# Mutating a minibinder against an archaeal PIN domain-containing protein

The target is a PIN domain-containing protein from Archaea: MKVLIESSAIIEYLKGNAKVKEIISNSEDFYVSTLTIFEVLLGKVEENKILDFLSAFNVIGLNKKDSIIASRIYKRLRDKGKLIGYFDILISAQAINRDLTLVTKDTDFLKVADEFNELKVALIT

The starting binder is: QRLRRKTSEEARRERELTRGMTPKQRRRYREDNELYPAFGLAPGSSSMSSEEKAAGQARFEAATAELRRKRNQ

Predicted complex (target, then binder):
């Protein structure tokens, strides 16, 4: 299983969450989005230290296919009155496009998975 | 003043400061004020003892090393 670790799951990993540690330990590869790197760096955090930590992940950027998939997600959720934030939509698209399992504590991603069965979510509780 | 009493007052102030925040905003507040300092990741913190800084850094270095060991497998 290849996994995409987003902001809430990174925080849970740092807090010692056993489920996140197990998911990463059993994964084939683990990824982080450049969007997530940006999001983490908005915190009151020492840049060099957090970047060193994040360098252990395989980093993925946003490409043309991601944007196309994200637009489809956005329109579907909007039409159903289930719209979520732009970052969550873009991260969901990145996971779908690369067949990555998204690891998150944020239940907003389930709103995407309900409409797009291509999105696999490992929800952290 | 005892350290315990300062912690109680800080907890009350945190509740007041986070009143009206969305869940995401409250999570960011706790990350900035609790998590990152606990791992020695907060910029310019001078309130931590040398022992606290060393413990926080050790925890963070262990977490980083764990990920790197997994990546190299």
């Amino acid at each position: 299983m290849k996994v995409l670790i987003e902001s809430s799951a990174i925080i849970e990993y740092l807090k010692g969450n056993a489920k996140v540690k197990e998911i990463i330990s059993n994964s084939e590869d683990f990824y982080v989005s450049t969007l997530t790197i940006f999001e983490v760096l908005l915190g009151k955090v020492e840049e060099n230290k957090i970047l060193d930590f994040l360098s252990a992940f395989n980093v993925i950027g946003l490409n043309k296919k991601d944007s196309i998939i994200a637009s489809r997600i956005y329109k579907r959720l909007r039409d159903k009155g289930k719209l979520i934030g732009y970052f969550d939509i873009l991260i969901s698209a990145q996971a779908i496009n690369r067949d990555l399992t998204l690891v998150t504590k944020d239940t907003d991603f389930l709103k995407v998975a309900d409409e797009f069965n291509e999105l696999k979510v490992a929800l952290i509780t | 003043q005892r350290l315990r009493r300062k912690t109680s007052e800080e907890a009350r102030r945190e509740r007041e400061l986070t009143r009206g925040m969305t869940p995401k905003q409250r999570r960011r507040y706790r990350e900035d004020n609790e998590l990152y300092p606990a791992f020695g990741l907060a910029p310019g913190s001078s309130s931590m003892s040398s022992e606290e800084k060393a413990a926080g850094q050790a925890r963070f270095e262990a977490a980083t090393a764990e990920l790197r060991r997994k990546r190299n497998q």

Every structure and binding outcome described here comes from computational prediction, not measurement.

## Helix 3 and the target's Phe53

The first variant changes binder Phe60 to Met and Arg68 to Leu, and predicted affinity falls sharply. In the starting design, Phe60 rests against target Leu14, Lys49 and Phe53, while Arg68 forms a salt bridge with target Asp52 and hydrogen bonds nearby. The variant has no reliably modelled pose, so the loss of the ring, the charge or both could be responsible. The starting design remains the running best.

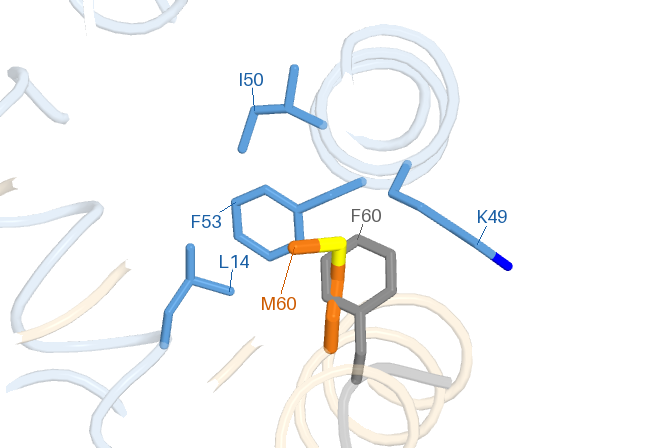
Phe60 to Met, with the old side chain gray, the new one orange, and target Leu14, Lys49, Ile50 and Phe53 blue. Each close-up shows one of several predicted models, with close polar atoms joined by dashes; the text follows the consensus of the predictions, so the two can differ.

## Helix 2 and the target's Ser7

With Asp32 to Tyr and Arg68 to Lys, predicted affinity rises. Binder Asp32 touches the target loop at Gly43 and Lys44, whereas Tyr32 lies against target Ser7, Ile11, Glu39 and Val40 and hydrogen-bonds to Ser7. Lys68 keeps the salt bridge to target Asp52, and binder Lys24 and Arg28 gain bridges to target Asp108 and Glu6, respectively. Burying a ring plausibly helps, though neither mutation is tested alone. Both are carried forward.

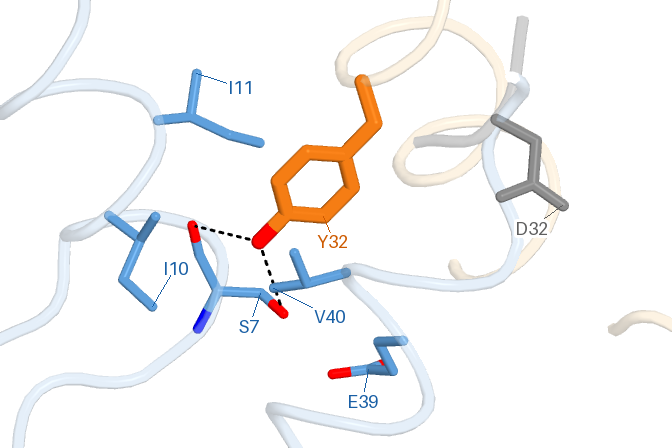
Asp32 to Tyr near target Ser7, Ile11, Glu39 and Val40, with the old binder laid onto the new pose.

## The binder's loop and the end of helix 3

Predicted affinity falls with Ala42 to Lys and Arg71 to Asn. Binder Arg71 hydrogen-bonds to target Asn58 and the backbone of Ser55, Ala56 and Phe57. Asparagine, probably too short to reach them, retains only the contact with target Phe30. Binder position 42 just grazes the target with either side chain.

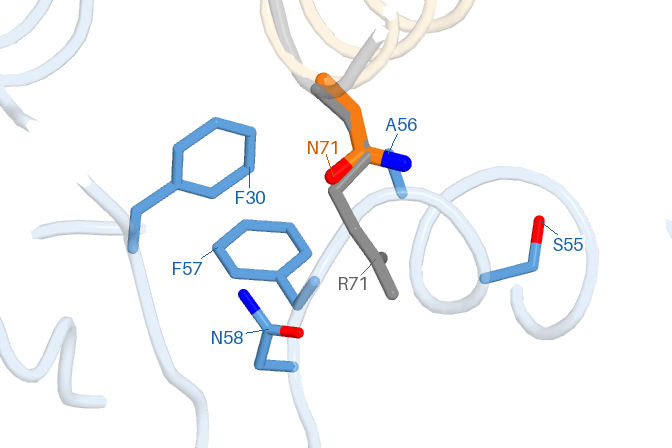
Arg71 to Asn beside target Phe30 and Ser55 through Asn58.

Changing Ala42 to Gln and Arg71 to Trp also lowers predicted affinity. Gln42 gains a hydrogen bond to the backbone of target Lys44, and Trp71 leans on target Asp29, Phe30 and Asn58. These additions apparently cannot make up for Arg71's hydrogen bonds and a lost salt bridge between binder Arg28 and target Glu39. The running best is unchanged.

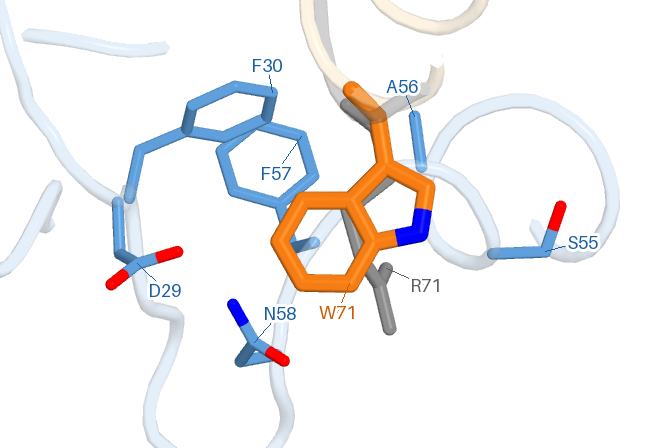
Arg71 to Trp beside target Asp29, Phe30 and Asn58.

For Asn33 to Gln with Ala42 to Ile, predicted affinity rises. Ile42 settles against target Lys44, which alanine hardly reaches, while Gln33 lets go of that residue and keeps target Gly43. Binder Pro43 and Gln57 also gain contacts with target Glu46 and Lys49, respectively. Closer packing around the loop may outweigh the backbone hydrogen bonds lost by binder positions 32 and 33. This becomes the running best.

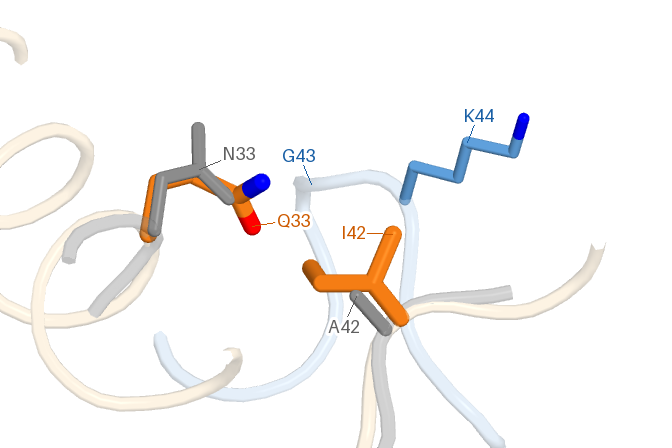
Asn33 to Gln and Ala42 to Ile beside target Gly43 and Lys44.

## Packing along both helices

Pro43 to Tyr with Phe60 to Lys sends predicted affinity steeply down. In the running best, Pro43 lies along target Lys44 to Glu46, and Phe60 sits among target Leu14, Lys49, Ile50 and Phe53. Lysine would bring a positive charge into a mostly nonpolar site beside another lysine, and replacing proline may loosen the loop. No dependable pose emerges to check either idea.

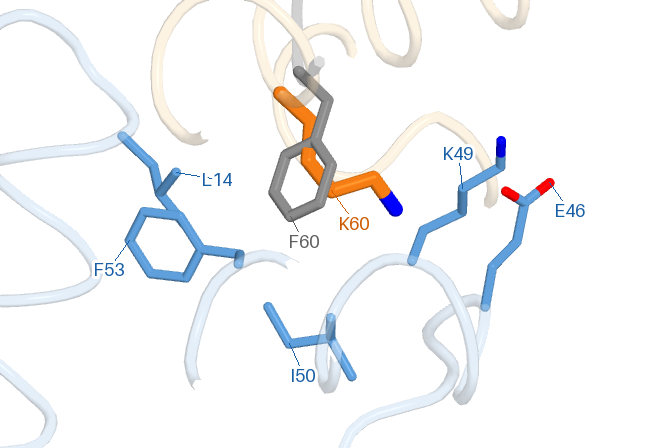
Phe60 to Lys among target Leu14, Lys49, Ile50 and Phe53.

When Tyr32 to Gln is paired with Ala63 to Thr, predicted affinity falls. Gln32 still touches target Ile11 and Val40 and bonds to the backbone of Glu39, but loses Ser7. Thr63 exchanges a backbone hydrogen bond to target Tyr13 for packing, and binder Glu66 loses its bond to that tyrosine too. Glutamine may fill its site less well than a ring, although either mutation could contribute.

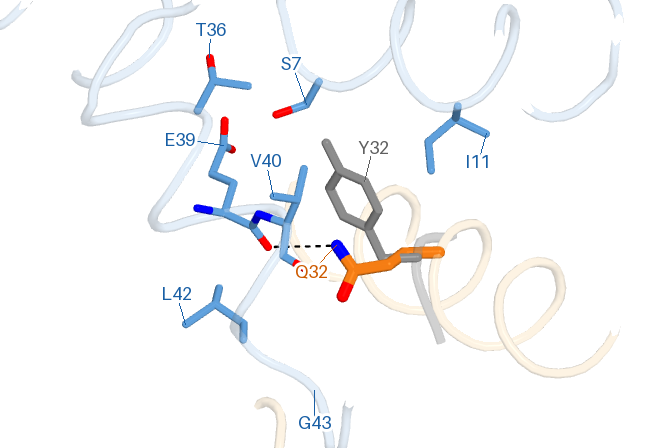
Tyr32 to Gln near target Ser7, Ile11, Glu39 and Val40.

Phe60 to Tyr and Leu67 to Phe together produce a large fall in predicted affinity. Tyr60 hydrogen-bonds to target Asp52 and the backbone of Lys49 but leaves Leu14, Ile50 and Phe53, as though its hydroxyl draws the ring out of the nonpolar site. Phe67 keeps most of leucine's neighbours, losing target Ala56. Even conservative changes can rearrange packing, and neither is kept.

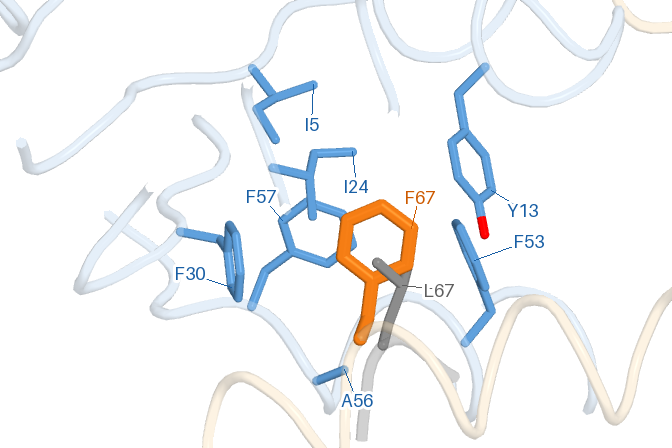
Leu67 to Phe among target Tyr13, Ile24, Phe30, Phe53 and Phe57.

With Tyr32 to Phe and Lys68 to Arg, predicted affinity holds about steady. Phe32 still covers target Ser7, Ile11 and Val40 but cannot hydrogen-bond to Ser7, while Arg68 regains bonds to target Ser55 and the backbone of Asp52. Either both changes matter little or they offset each other. The running best keeps Tyr32 and Lys68.

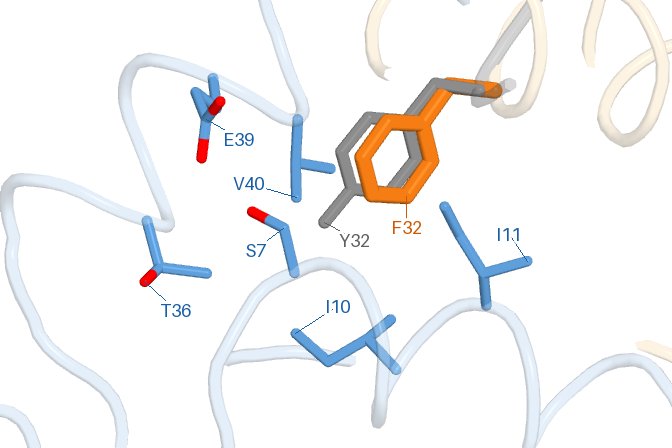
Tyr32 to Phe near target Ser7, Ile11 and Val40.

Combining Tyr32 to Phe with Met48 to Glu again leaves predicted affinity essentially unchanged. Binder position 48 has no lasting target contact, and Phe32 packs as before, while binder Met21 picks up target Leu42. Together, these variants suggest that the ring at binder position 32 matters more than its hydroxyl. Neither mutation is adopted.

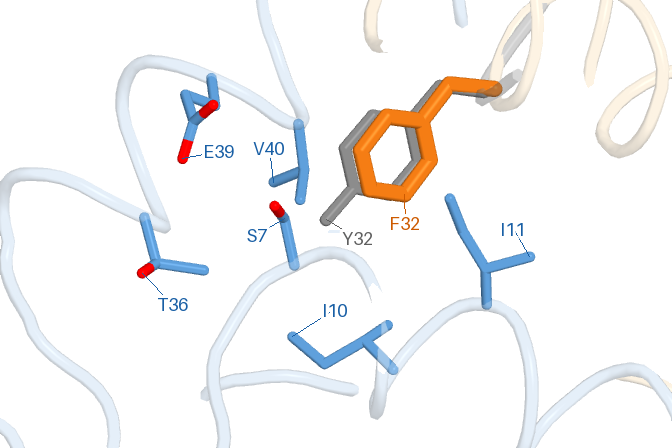
Tyr32 to Phe with target Ser7, Ile10, Ile11, Thr36, Glu39 and Val40.

## Helix 3 and the charged contacts

Under Gln57 to Trp and Glu66 to Pro, predicted affinity drops sharply. In the running best, Gln57 touches target Lys49 and Glu66 hydrogen-bonds to target Tyr13. The variant cannot be placed with confidence. Proline lacks the backbone hydrogen that a helix relies on and may distort helix 3, while tryptophan may be too bulky for its site.

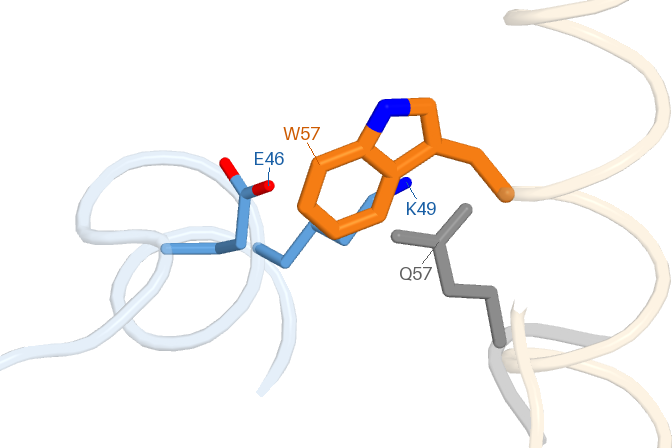
Gln57 to Trp near target Glu46 and Lys49, with the variant laid onto the earlier pose.

Lys24 to Gln with Leu67 to Ser likewise brings a steep fall in predicted affinity. Binder Lys24 forms salt bridges with target Asp88, Asp106 and Asp108, and Leu67 nestles among target Tyr13, Ile24, Phe30, Phe53, Ala56 and Phe57. Removing both a complementary charge and a hydrophobic anchor could explain why no convincing pose remains.

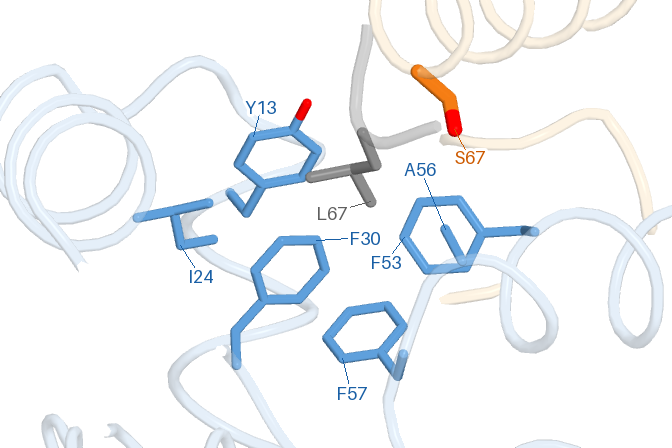
Leu67 to Ser among target Tyr13, Ile24, Phe30 and Phe53, with the variant laid onto the earlier pose.

The next variant carries Lys68 to Arg and Arg71 to Leu, and its predicted affinity falls. Arg68 adds hydrogen bonds, but Leu71 merely touches target Ala56, giving up the bonds to target Ser55 through Asn58. Since Arg68 is tolerated in an earlier pairing, position 71 is the likelier cause. The running best stands.

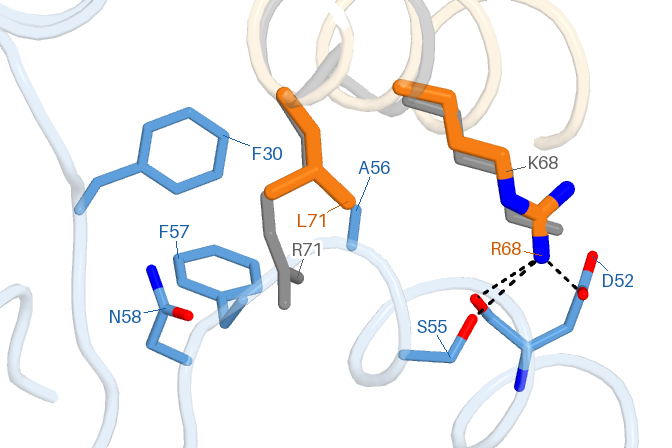
Arg71 to Leu and Lys68 to Arg near target Asp52 and Ser55 through Asn58.

## Around the target's Tyr13, Leu14 and Lys49

Leu35 to Val with Ala63 to Leu raises predicted affinity. The smaller Val35 keeps target Leu14 and releases Ile11. Leu63 packs against target Tyr13 in place of a backbone hydrogen bond, and binder Leu41 now reaches target Ile50. The new nonpolar packing may outweigh contacts lost by binder Gln33, Ile42 and Glu66, though the mutations' shares cannot be separated. Both join the running best.

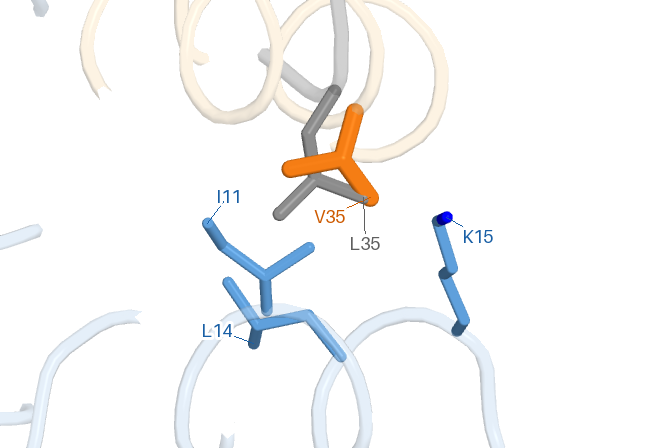
Leu35 to Val beside target Ile11, Leu14 and Lys15.

With Leu63 to Arg and Arg71 to Glu, predicted affinity falls a long way. Arg63 puts a charge where leucine meets target Tyr13, and the Glu71 side chain cannot donate hydrogen bonds to the target's backbone carbonyls as arginine can. Both are plausible causes, but the variant's pose is too uncertain to tell.

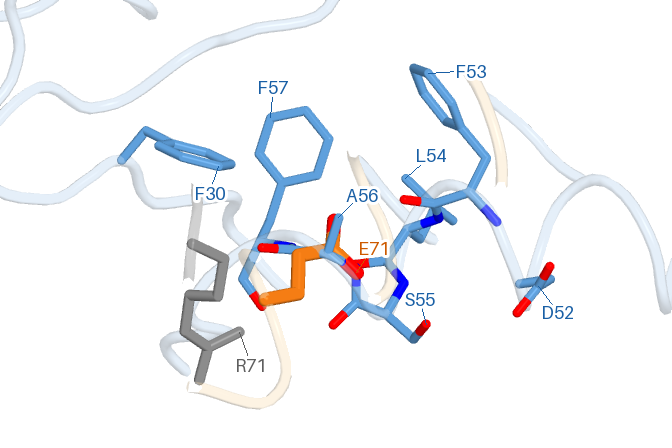
Arg71 to Glu near target Phe30, Ser55, Ala56 and Phe57, with the variant laid onto the earlier pose.

Arg5 to Glu and Glu61 to Asp leave predicted affinity about level. Binder position 5 makes no persistent contact, and Asp61 preserves the salt bridge to target Lys49, so either acid appears to serve. The running best stays as it is.

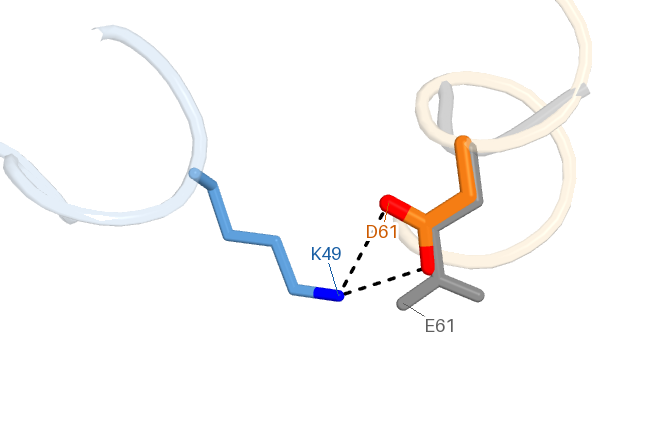
Glu61 to Asp beside target Lys49.

After Leu41 to Tyr and Leu63 to Phe, predicted affinity falls heavily. Tyr41 touches target Glu46 and Lys49 but loses the packing on Ile50 and the backbone-to-backbone hydrogen bond with Glu46, perhaps because its ring displaces the loop. Phe63 actually gains contacts, with target Tyr13 and Leu14, so the contacts do not fully explain the size of the fall. Neither mutation is kept.

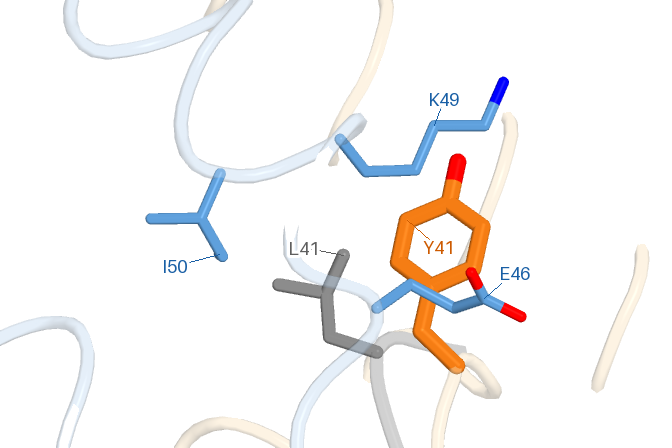
Leu41 to Tyr beside target Glu46, Lys49 and Ile50.

## The whole interface

The best design overall carries Asp32 to Tyr, Asn33 to Gln, Leu35 to Val, Ala42 to Ile, Ala63 to Leu and Arg68 to Lys. Its predicted affinity is far above that of the start, and its interface is modelled with confidence.

Its sequence is: QRLRRKTSEEARRERELTRGMTPKQRRRYREYQEVYPAFGLIPGSSSMSSEEKAAGQARFEALTAELKRKRNQ

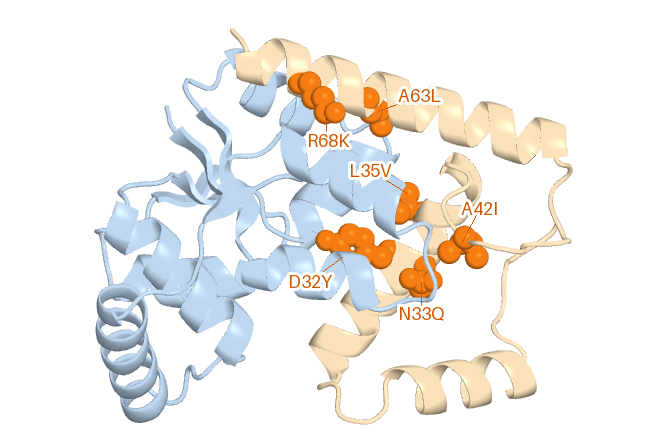
The final complex, with the target pale blue, the binder pale orange and side chains that differ from the start as orange spheres.

Because the mutations come in pairs, preferences at single positions are inferences. The predictions favor a nonpolar centre on the binder: Phe60 and Leu67 against the patch around target Phe53, an aromatic ring at 32, and aliphatic side chains at 35, 41, 42 and 63. Around it they favor Lys24 facing the target's aspartate cluster, Lys or Arg at 68 for target Asp52, an acid at 61 for target Lys49, and Arg71 bonding to the target backbone.

They disfavor polar groups at binder positions 60 and 67, any of the tested replacements for Arg71, and proline within helix 3. Variants with new aromatic bulk at 41, 43, 57 or 67 also fare poorly, whereas positions 5 and 48, which lack stable target contacts, appear to tolerate change.